# Designing a nanobody against ribosomal protein uL30

The target is bacterial large ribosomal subunit protein uL30: MWYLTDKKAKAMGKIRITQIRSQINRPKNQKLTLEALGLKKNQQSVEHEETPQIKGMVNKVKHLVKVENV

The starting nanobody, numbered sequentially along its chain, is: EVQLLESGGGEVQPGGSLRLSCAASGFTGSFPMMSWYRQAPGKQREWVSTILRGGEPYYAESVKGRFTISRDNAKNTLYLQMSSLRAEDTAVYYCAAVNVPPGSPRSKVGLSVYYWGQGTLVTVKP

This is the structural model for those sequences.
């Protein structure tokens, strides 16, 4: 009961998100979304639980990031 | 140490309103994102709403148009204004906050840190 979903068979469900394109010259909402994910510079990576919330945020910036299952 | 404390839960009639609060302590600055989750008896915890540091809100479809999330970054406080409440909104509501420290020269991958409150009960009487 610590996470968004209580799915025992796949309790971790983590993804690694890497910024692969500059956020310079991008709309403010894309920059703020990257900041909320924890990304500021190209080649930085962060890990998050794969929740509907995180997937929606990644979708807004999918052209700027690479996503890997971990 | 970071602590999250929810308040504002209670009993309400259908169609009523409540305002939940979550006070965060032990964290310098503001969280990149803060969220509300809820868990009804016998059901899995579900995401309700998230608000980013810049104020951009996200809502689960089931609450869109009825709930409003907001935050006060200076007080590190998260709010949820609930209106048009229904019986299916009955649940324990949890506050969550996420911090993502930047990667260091030694570690290239930032790891998100999730903090959870103890929950506040909302009961919408039939």
């Amino acid at each position: 009961m610590w996470y968004l979903t209580d799915k025992k068979a796949k309790a971790m469900g983590k993804i690694r998100i890497t910024q692969i394109r500059s956020q310079i010259n991008r709309p403010k909402n894309q920059k703020l979304t990257l900041e909320a994910l924890g990304l500021k510079k190209n080649q930085q990576s962060v890990e998050h639980e794969e929740t509907p919330q995180i997937k929606g945020m990644v979708n807004k910036v999918k052209h700027l990031v690479k996503v890997e299952n971990v | 140490e970071v602590q999250l404390l929810e308040s504002g839960g209670g009993e309400v009639q259908p169609g009523g309103s409540l305002r939940l609060s979550c006070a965060a302590s032990g964290f310098t600055g503001s969280f990149p994102m803060m969220s509300w989750y809820r868990q009804a008896p016998g059901k899995q915890r579900e995401w309700v709403s998230t608000i980013l540091r810049g104020g951009e809100p996200y809502y689960a479809e089931s609450v869109k148009g009825r709930f409003t999330i907001s935050r006060d970054n200076a007080k590190n406080t998260l709010y949820l204004q609930m209106s048009s409440l229904r019986a299916e909104d009955t649940a324990v509501y949890y506050c969550a906050a996420v911090n993502v420290p930047p990667g260091s020269p030694r570690s290239k991958v930032g790891l998100s840190v999730y903090y959870w409150g103890q929950g506040t009960l909302v009961t919408v009487k039939p």

All structures and effects on binding here are computed, not measured, and reflect how a structure prediction model judges the interface.

## Design 1: Leu52 to Phe

Changing the binder's CDR2 residue Leu52 to Phe is predicted to diminish binding. Neither this design nor the starting nanobody docks convincingly, so contacts cannot explain the difference. The starting sequence remains the baseline, the best design so far.

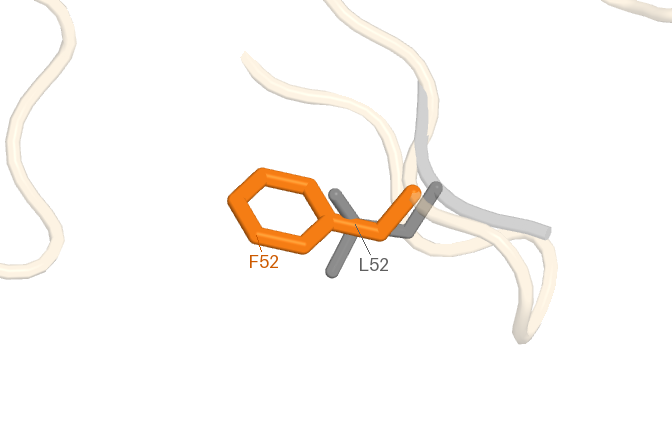
Leu52 to Phe, old binder overlaid on the new pose, with the old side chain gray, the new orange, and no target residue (otherwise blue) near enough to show. Dashes in these pictures mark polar contacts in a single prediction; the text follows the consensus of the predictions, so the two can differ.

## Design 2: Leu52 to Gly and Tyr58 to Lys

Together, Leu52 to Gly and Tyr58 to Lys diminish predicted binding. They strip nonpolar and aromatic surface from CDR2, but with no reliable pose the cause stays unknown.

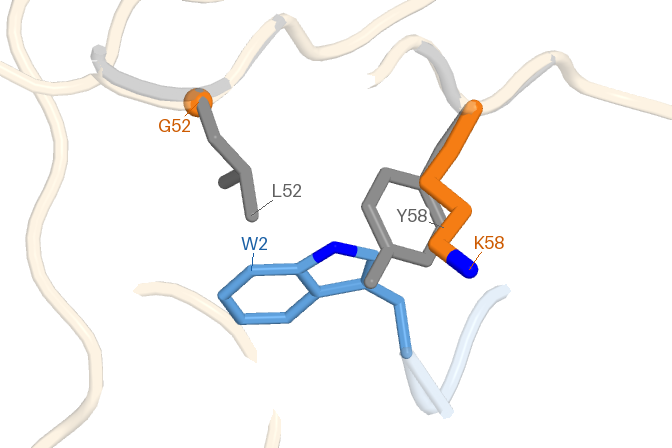
Leu52 to Gly and Tyr58 to Lys with target Trp2, old binder overlaid on the new pose.

## Design 3: Pro32 to Asn and Leu111 to Ile

Pro32 to Asn in CDR1, with Leu111 to Ile in CDR3, is predicted to boost binding. A credible pose now emerges: Asn32 rests against target Ala36 and hydrogen bonds to its backbone, while Ile111 lies against target Glu47. Asparagine offers a hydrogen bond donor that proline lacks, though either change could be responsible. Both enter the baseline.

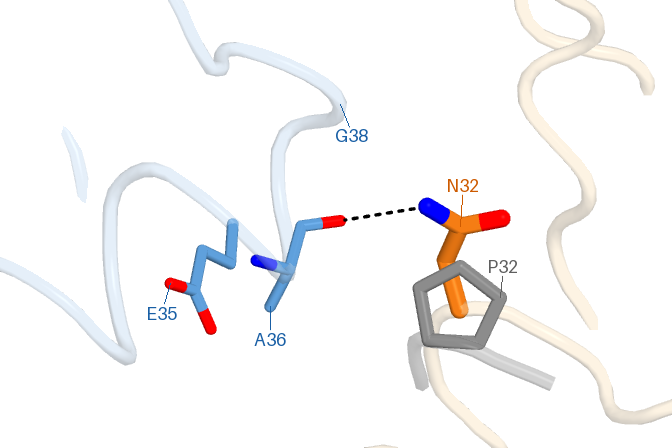
Pro32 to Asn beside target Glu35, Ala36 and Gly38.

## Design 4: Leu52 to Glu and Gly110 to Pro

With Leu52 to Glu and Gly110 to Pro, predicted binding diminishes sharply, and the pose becomes uncertain. In the baseline, Leu52 covers target Ala36, and Gly110 in CDR3 forms backbone hydrogen bonds with target strand residues Ser45 and Glu47. Proline has no backbone NH for such pairing, and glutamate brings charge to a nonpolar contact, so both are plausible culprits.

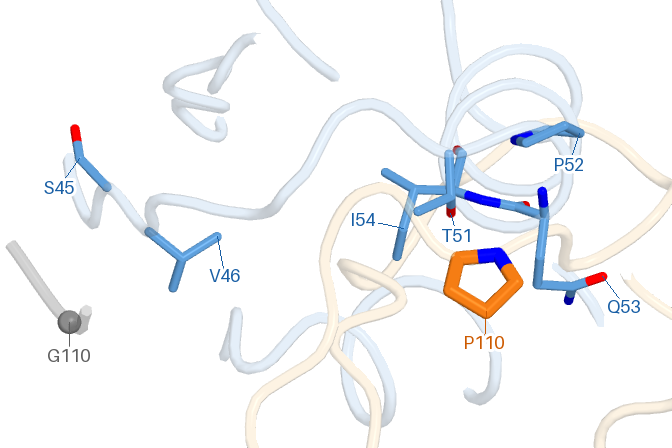
Gly110 to Pro, overlaid on the earlier pose, with target Ser45, Val46 and Thr51 through Ile54.

## Design 5: Asn32 to Ile, Val98 to Glu and Gly110 to Trp

Combining Asn32 to Ile, Val98 to Glu and Gly110 to Trp is predicted to diminish binding. No dependable pose remains. Isoleucine cannot reproduce Asn32's hydrogen bond to target Ala36, glutamate adds charge where Val98 only grazes target His48, and tryptophan may crowd the paired strand. Their effects cannot be separated.

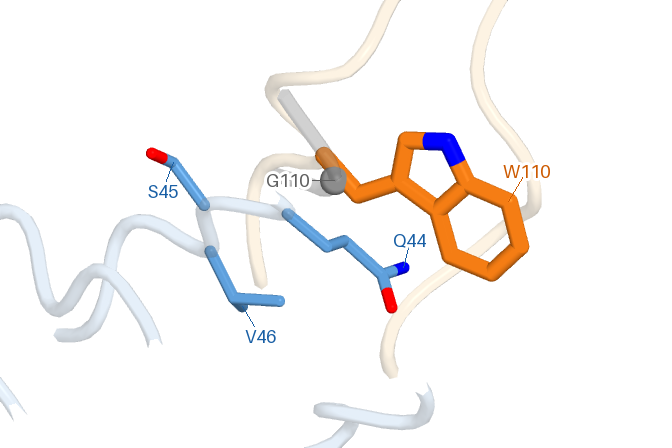
Gly110 to Trp with target Gln44, Ser45 and Val46.

## Design 6: Asn32 to Thr

Asn32 to Thr alone diminishes predicted binding and leaves the docking unresolved. Threonine is polar but shorter and branched, so it may fail to reach the backbone of target Ala36 as asparagine does. The baseline keeps Asn32.

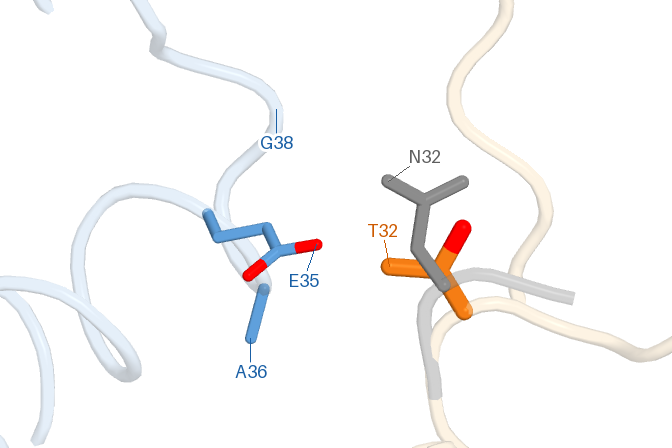
Asn32 to Thr near target Glu35, Ala36 and Gly38.

## Design 7: Lys108 to Asn

Lys108 to Asn in CDR3 leaves predicted binding about the same. Lysine merely brushes target Ser45, whereas asparagine pairs backbones with it, contacts target Gln44 and hydrogen bonds to the backbone of target Gln43. These additions bring no clear gain, perhaps because they replace bonds to water. Lys108 stays.

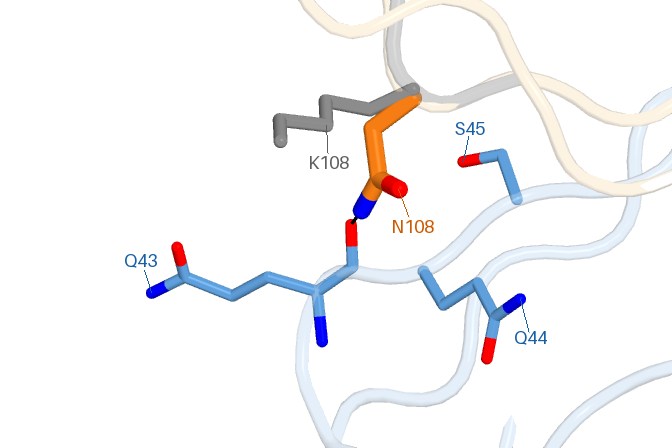
Lys108 to Asn alongside target Gln43, Gln44 and Ser45.

## Design 8: Gly110 to Leu

Gly110 to Leu is predicted to boost binding greatly. The backbone bonds to target Ser45 and Glu47 persist, and the new side chain settles against target Gln44 and Val46, although binder Val109 loses its own contact with Val46. Leucine's size and shape seem to suit a surface that glycine cannot cover. This design becomes the baseline.

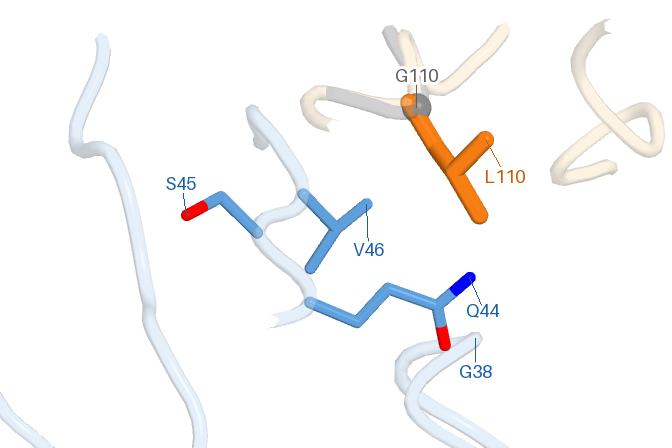
Gly110 to Leu with target Gly38, Gln44, Ser45 and Val46.

## Design 9: Tyr114 to Gln

Changing Tyr114 to Gln in CDR3 strongly diminishes predicted binding. Tyrosine hydrogen bonds to target His48 and leans on target Glu49; with glutamine, the binder cannot be placed reliably. Since glutamine can also form hydrogen bonds, the ring's reach, rigidity and broad face probably matter.

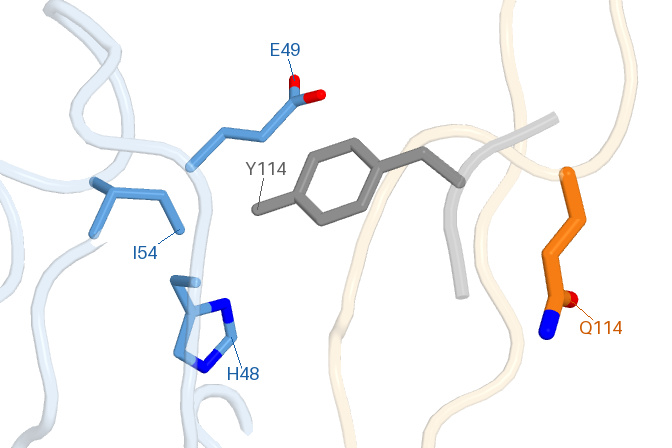
Tyr114 to Gln near target His48, Glu49 and Ile54.

## Design 10: Met33 to Phe, Val100 to Gln and Leu110 to Asp

Met33 to Phe, Val100 to Gln and Leu110 to Asp are together predicted to diminish binding severely. In CDR1, Phe33 keeps methionine's contacts with target Ala36, Ile54 and Met57 and adds Gln53, while binder Gln39 gains contact with target Trp2.

In CDR3, however, Gln100 only skims target Gly38 and Val46, where valine sits snugly. Asp110 retains the backbone pairing but loses leucine's contacts with target Gln44 and Val46. Polar groups around Val46 may be the problem, though no change is isolated.

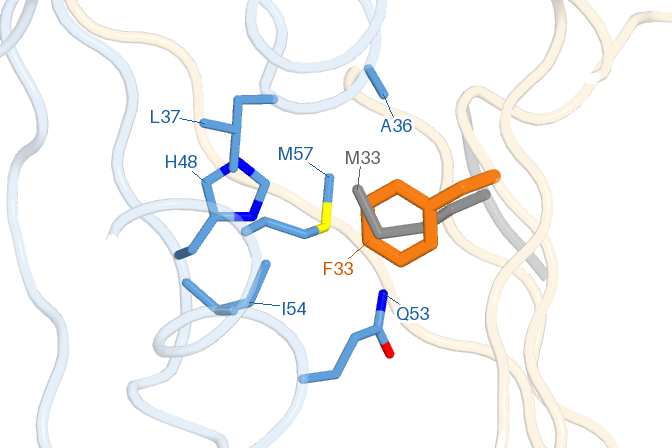
Met33 to Phe among target Ala36, Gln53, Ile54 and Met57.

## Design 11: Leu52 to Met and Leu110 to Ile

Leu52 to Met with Leu110 to Ile greatly diminishes predicted binding. Met52 touches target Ala36 and Met57, as leucine does. Ile110 keeps the backbone bonds and the contact with target Val46 but misses Gln44. Branching nearer the backbone may fit this spot poorly, although methionine could also contribute.

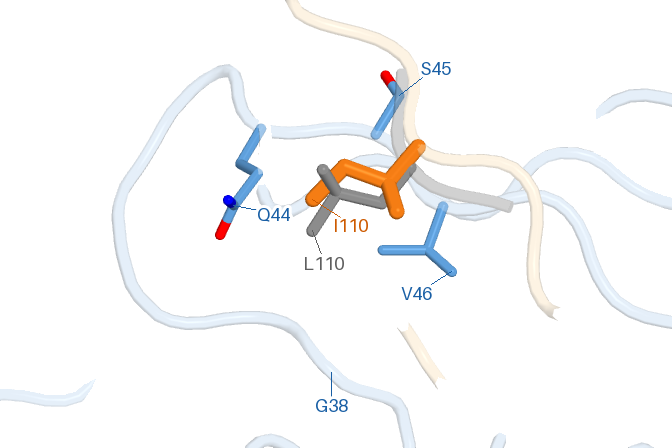
Leu110 to Ile with target Gly38, Gln44, Ser45 and Val46.

## Design 12: Met33 to Ile, Leu52 to Ile and Tyr114 to Gln

The combination of Met33 to Ile, Leu52 to Ile and Tyr114 to Gln is predicted to diminish binding sharply. Baseline Met33 and Leu52 both meet target Ala36 and Met57, but this design has no trustworthy pose to compare. Tyr114 to Gln does similar damage alone, so little can be inferred about the isoleucines.

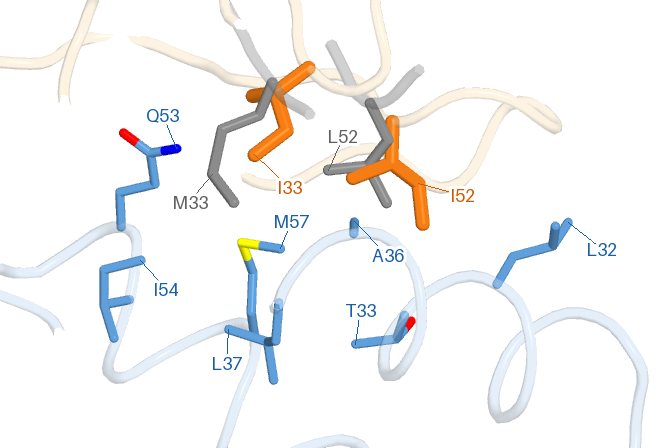
Met33 to Ile and Leu52 to Ile near target Ala36, Leu37, Ile54 and Met57.

## Design 13: Glu56 to Lys

After Glu56 to Lys in CDR2, predicted binding is essentially unchanged. Glutamate hardly reaches target Asn29, Leu32 and Thr33, while lysine lies against Asn29. Tolerance of the reversal suggests that the sign of the charge matters little here. The change is not kept.

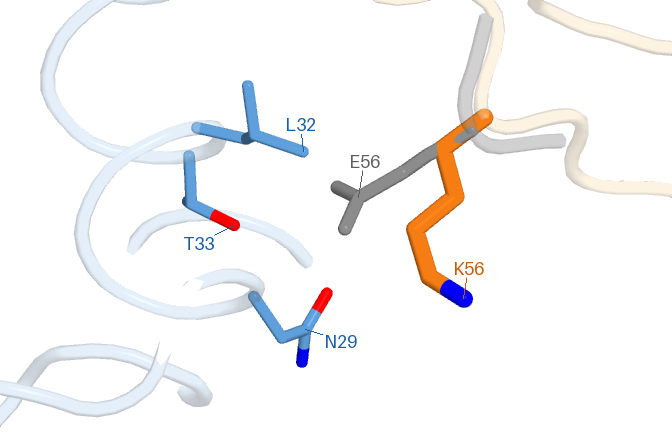
Glu56 to Lys beside target Asn29, Leu32 and Thr33.

## Design 14: Asn32 to Asp and Tyr114 to Ser

Pairing Asn32 to Asp with Tyr114 to Ser is predicted to diminish binding heavily, and the docking becomes doubtful. Aspartate lacks asparagine's donor for the backbone of target Ala36, and serine is probably too small to replace tyrosine against target His48 and Glu49. Either loss could account for the result.

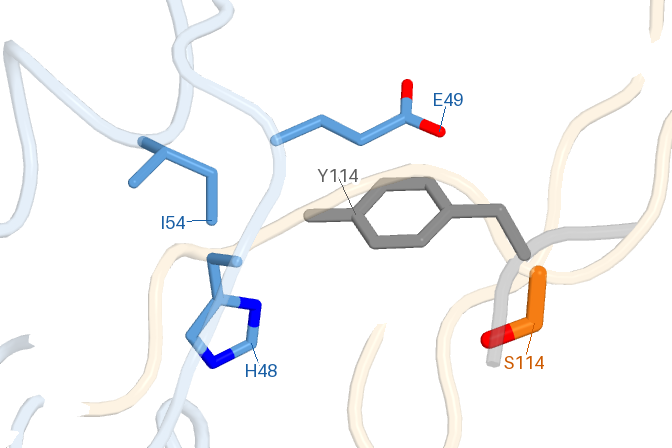
Tyr114 to Ser, overlaid on the earlier pose, with target His48, Glu49 and Ile54.

## Design 15: Met33 to Ile, Glu56 to Leu and Val109 to Ile

Met33 to Ile, Glu56 to Leu and Val109 to Ile jointly boost predicted binding. Ile33 holds target Ala36 and Met57 but gives up Ile54. Leu56 makes firmer contact with target Asn29, and Ile109 meets target Arg16, Ser45 and Glu47, as valine does. Burying more nonpolar surface may help, but no single change can be credited. All three join the baseline.

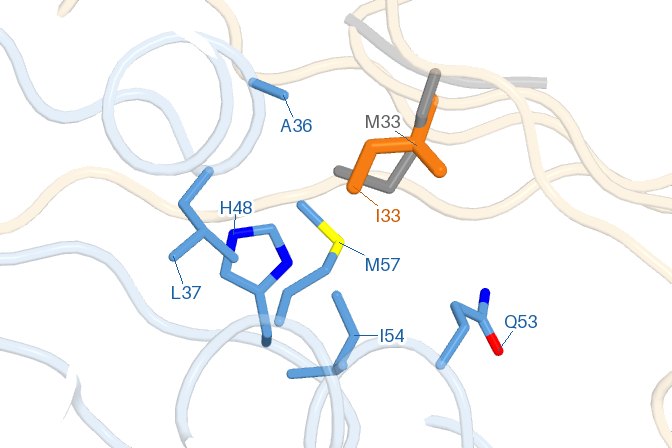
Met33 to Ile among target Ala36, Leu37, Ile54 and Met57.

## Design 16: Gly54 to Ser, Ile109 to Asn and Tyr115 to Gln

With Gly54 to Ser, Ile109 to Asn and Tyr115 to Gln, predicted binding diminishes greatly, and the pose shifts. Ser54 presses on target Leu32, which glycine only grazes. Asn109 trades isoleucine's partners for a hydrogen bond and contact with target Glu49, while position 115 has no lasting contact in either design.

Binder Tyr58 gains target Thr33 and Met57, and binder Leu110 gains target His48. However, binder Asn32 and Ile33 no longer rest on target Ala36, and binder Val100 leaves target Gly38. The new contacts apparently fail to compensate.

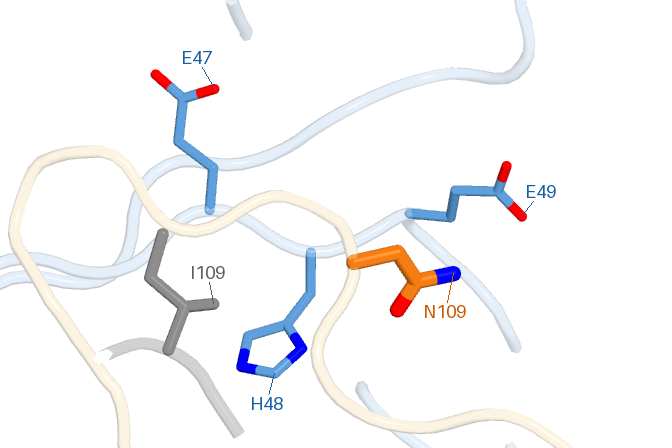
Ile109 to Asn with target Glu47, His48 and Glu49, old binder overlaid on the new pose.

## Design 17: Tyr58 to Phe

Tyr58 to Phe makes little difference to predicted binding. Either ring lies against target Lys60, suggesting that the hydroxyl is dispensable. The baseline retains tyrosine.

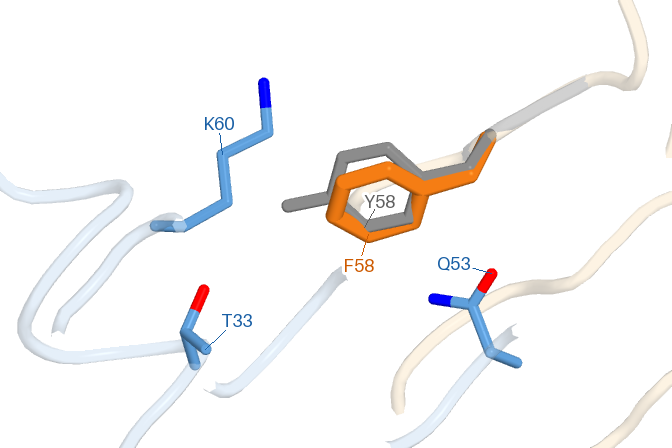
Tyr58 to Phe near target Thr33, Gln53 and Lys60.

## What uL30 wants from a binder

Design 15 is the best overall, with a confidently modelled interface and far better predicted binding than the start. It carries Pro32 to Asn, Met33 to Ile, Glu56 to Leu, Val109 to Ile, Gly110 to Leu and Leu111 to Ile.

Its sequence is: EVQLLESGGGEVQPGGSLRLSCAASGFTGSFNIMSWYRQAPGKQREWVSTILRGGLPYYAESVKGRFTISRDNAKNTLYLQMSSLRAEDTAVYYCAAVNVPPGSPRSKILISVYYWGQGTLVTVKP

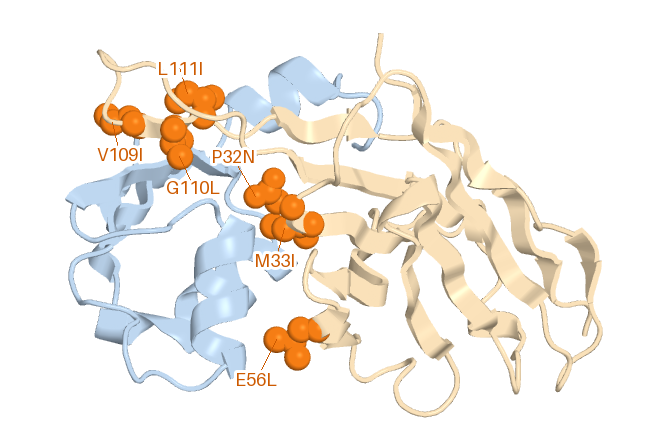
The final complex, target pale blue and binder pale orange, with side chains that differ from the start as orange spheres.

The predictions favor a CDR3 that pairs with the target strand at Ser45 and Glu47 through the backbones of binder Leu110 and Ser112. Single changes best support three binder side chains: Leu110 against target Gln44 and Val46, Tyr114 against target His48 and Glu49, and Asn32 bonding to the backbone of target Ala36.

With less direct evidence, they favor aliphatic side chains at binder positions 33 and 52 over target Ala36 and Met57, at 100 beside target Val46, and at 109 along the strand. Binder Tyr37, Arg45, Trp47 and Thr50 extend the interface to target Trp2, Pro52 and Gln53, but are untested. Binder positions 56, 58 and 108 tolerate some variation.

The predictions argue against replacing Asn32 or Tyr114 and, from combined changes, against polar residues at 100 or 109 and proline or charge at 110, where even isoleucine may not substitute for leucine.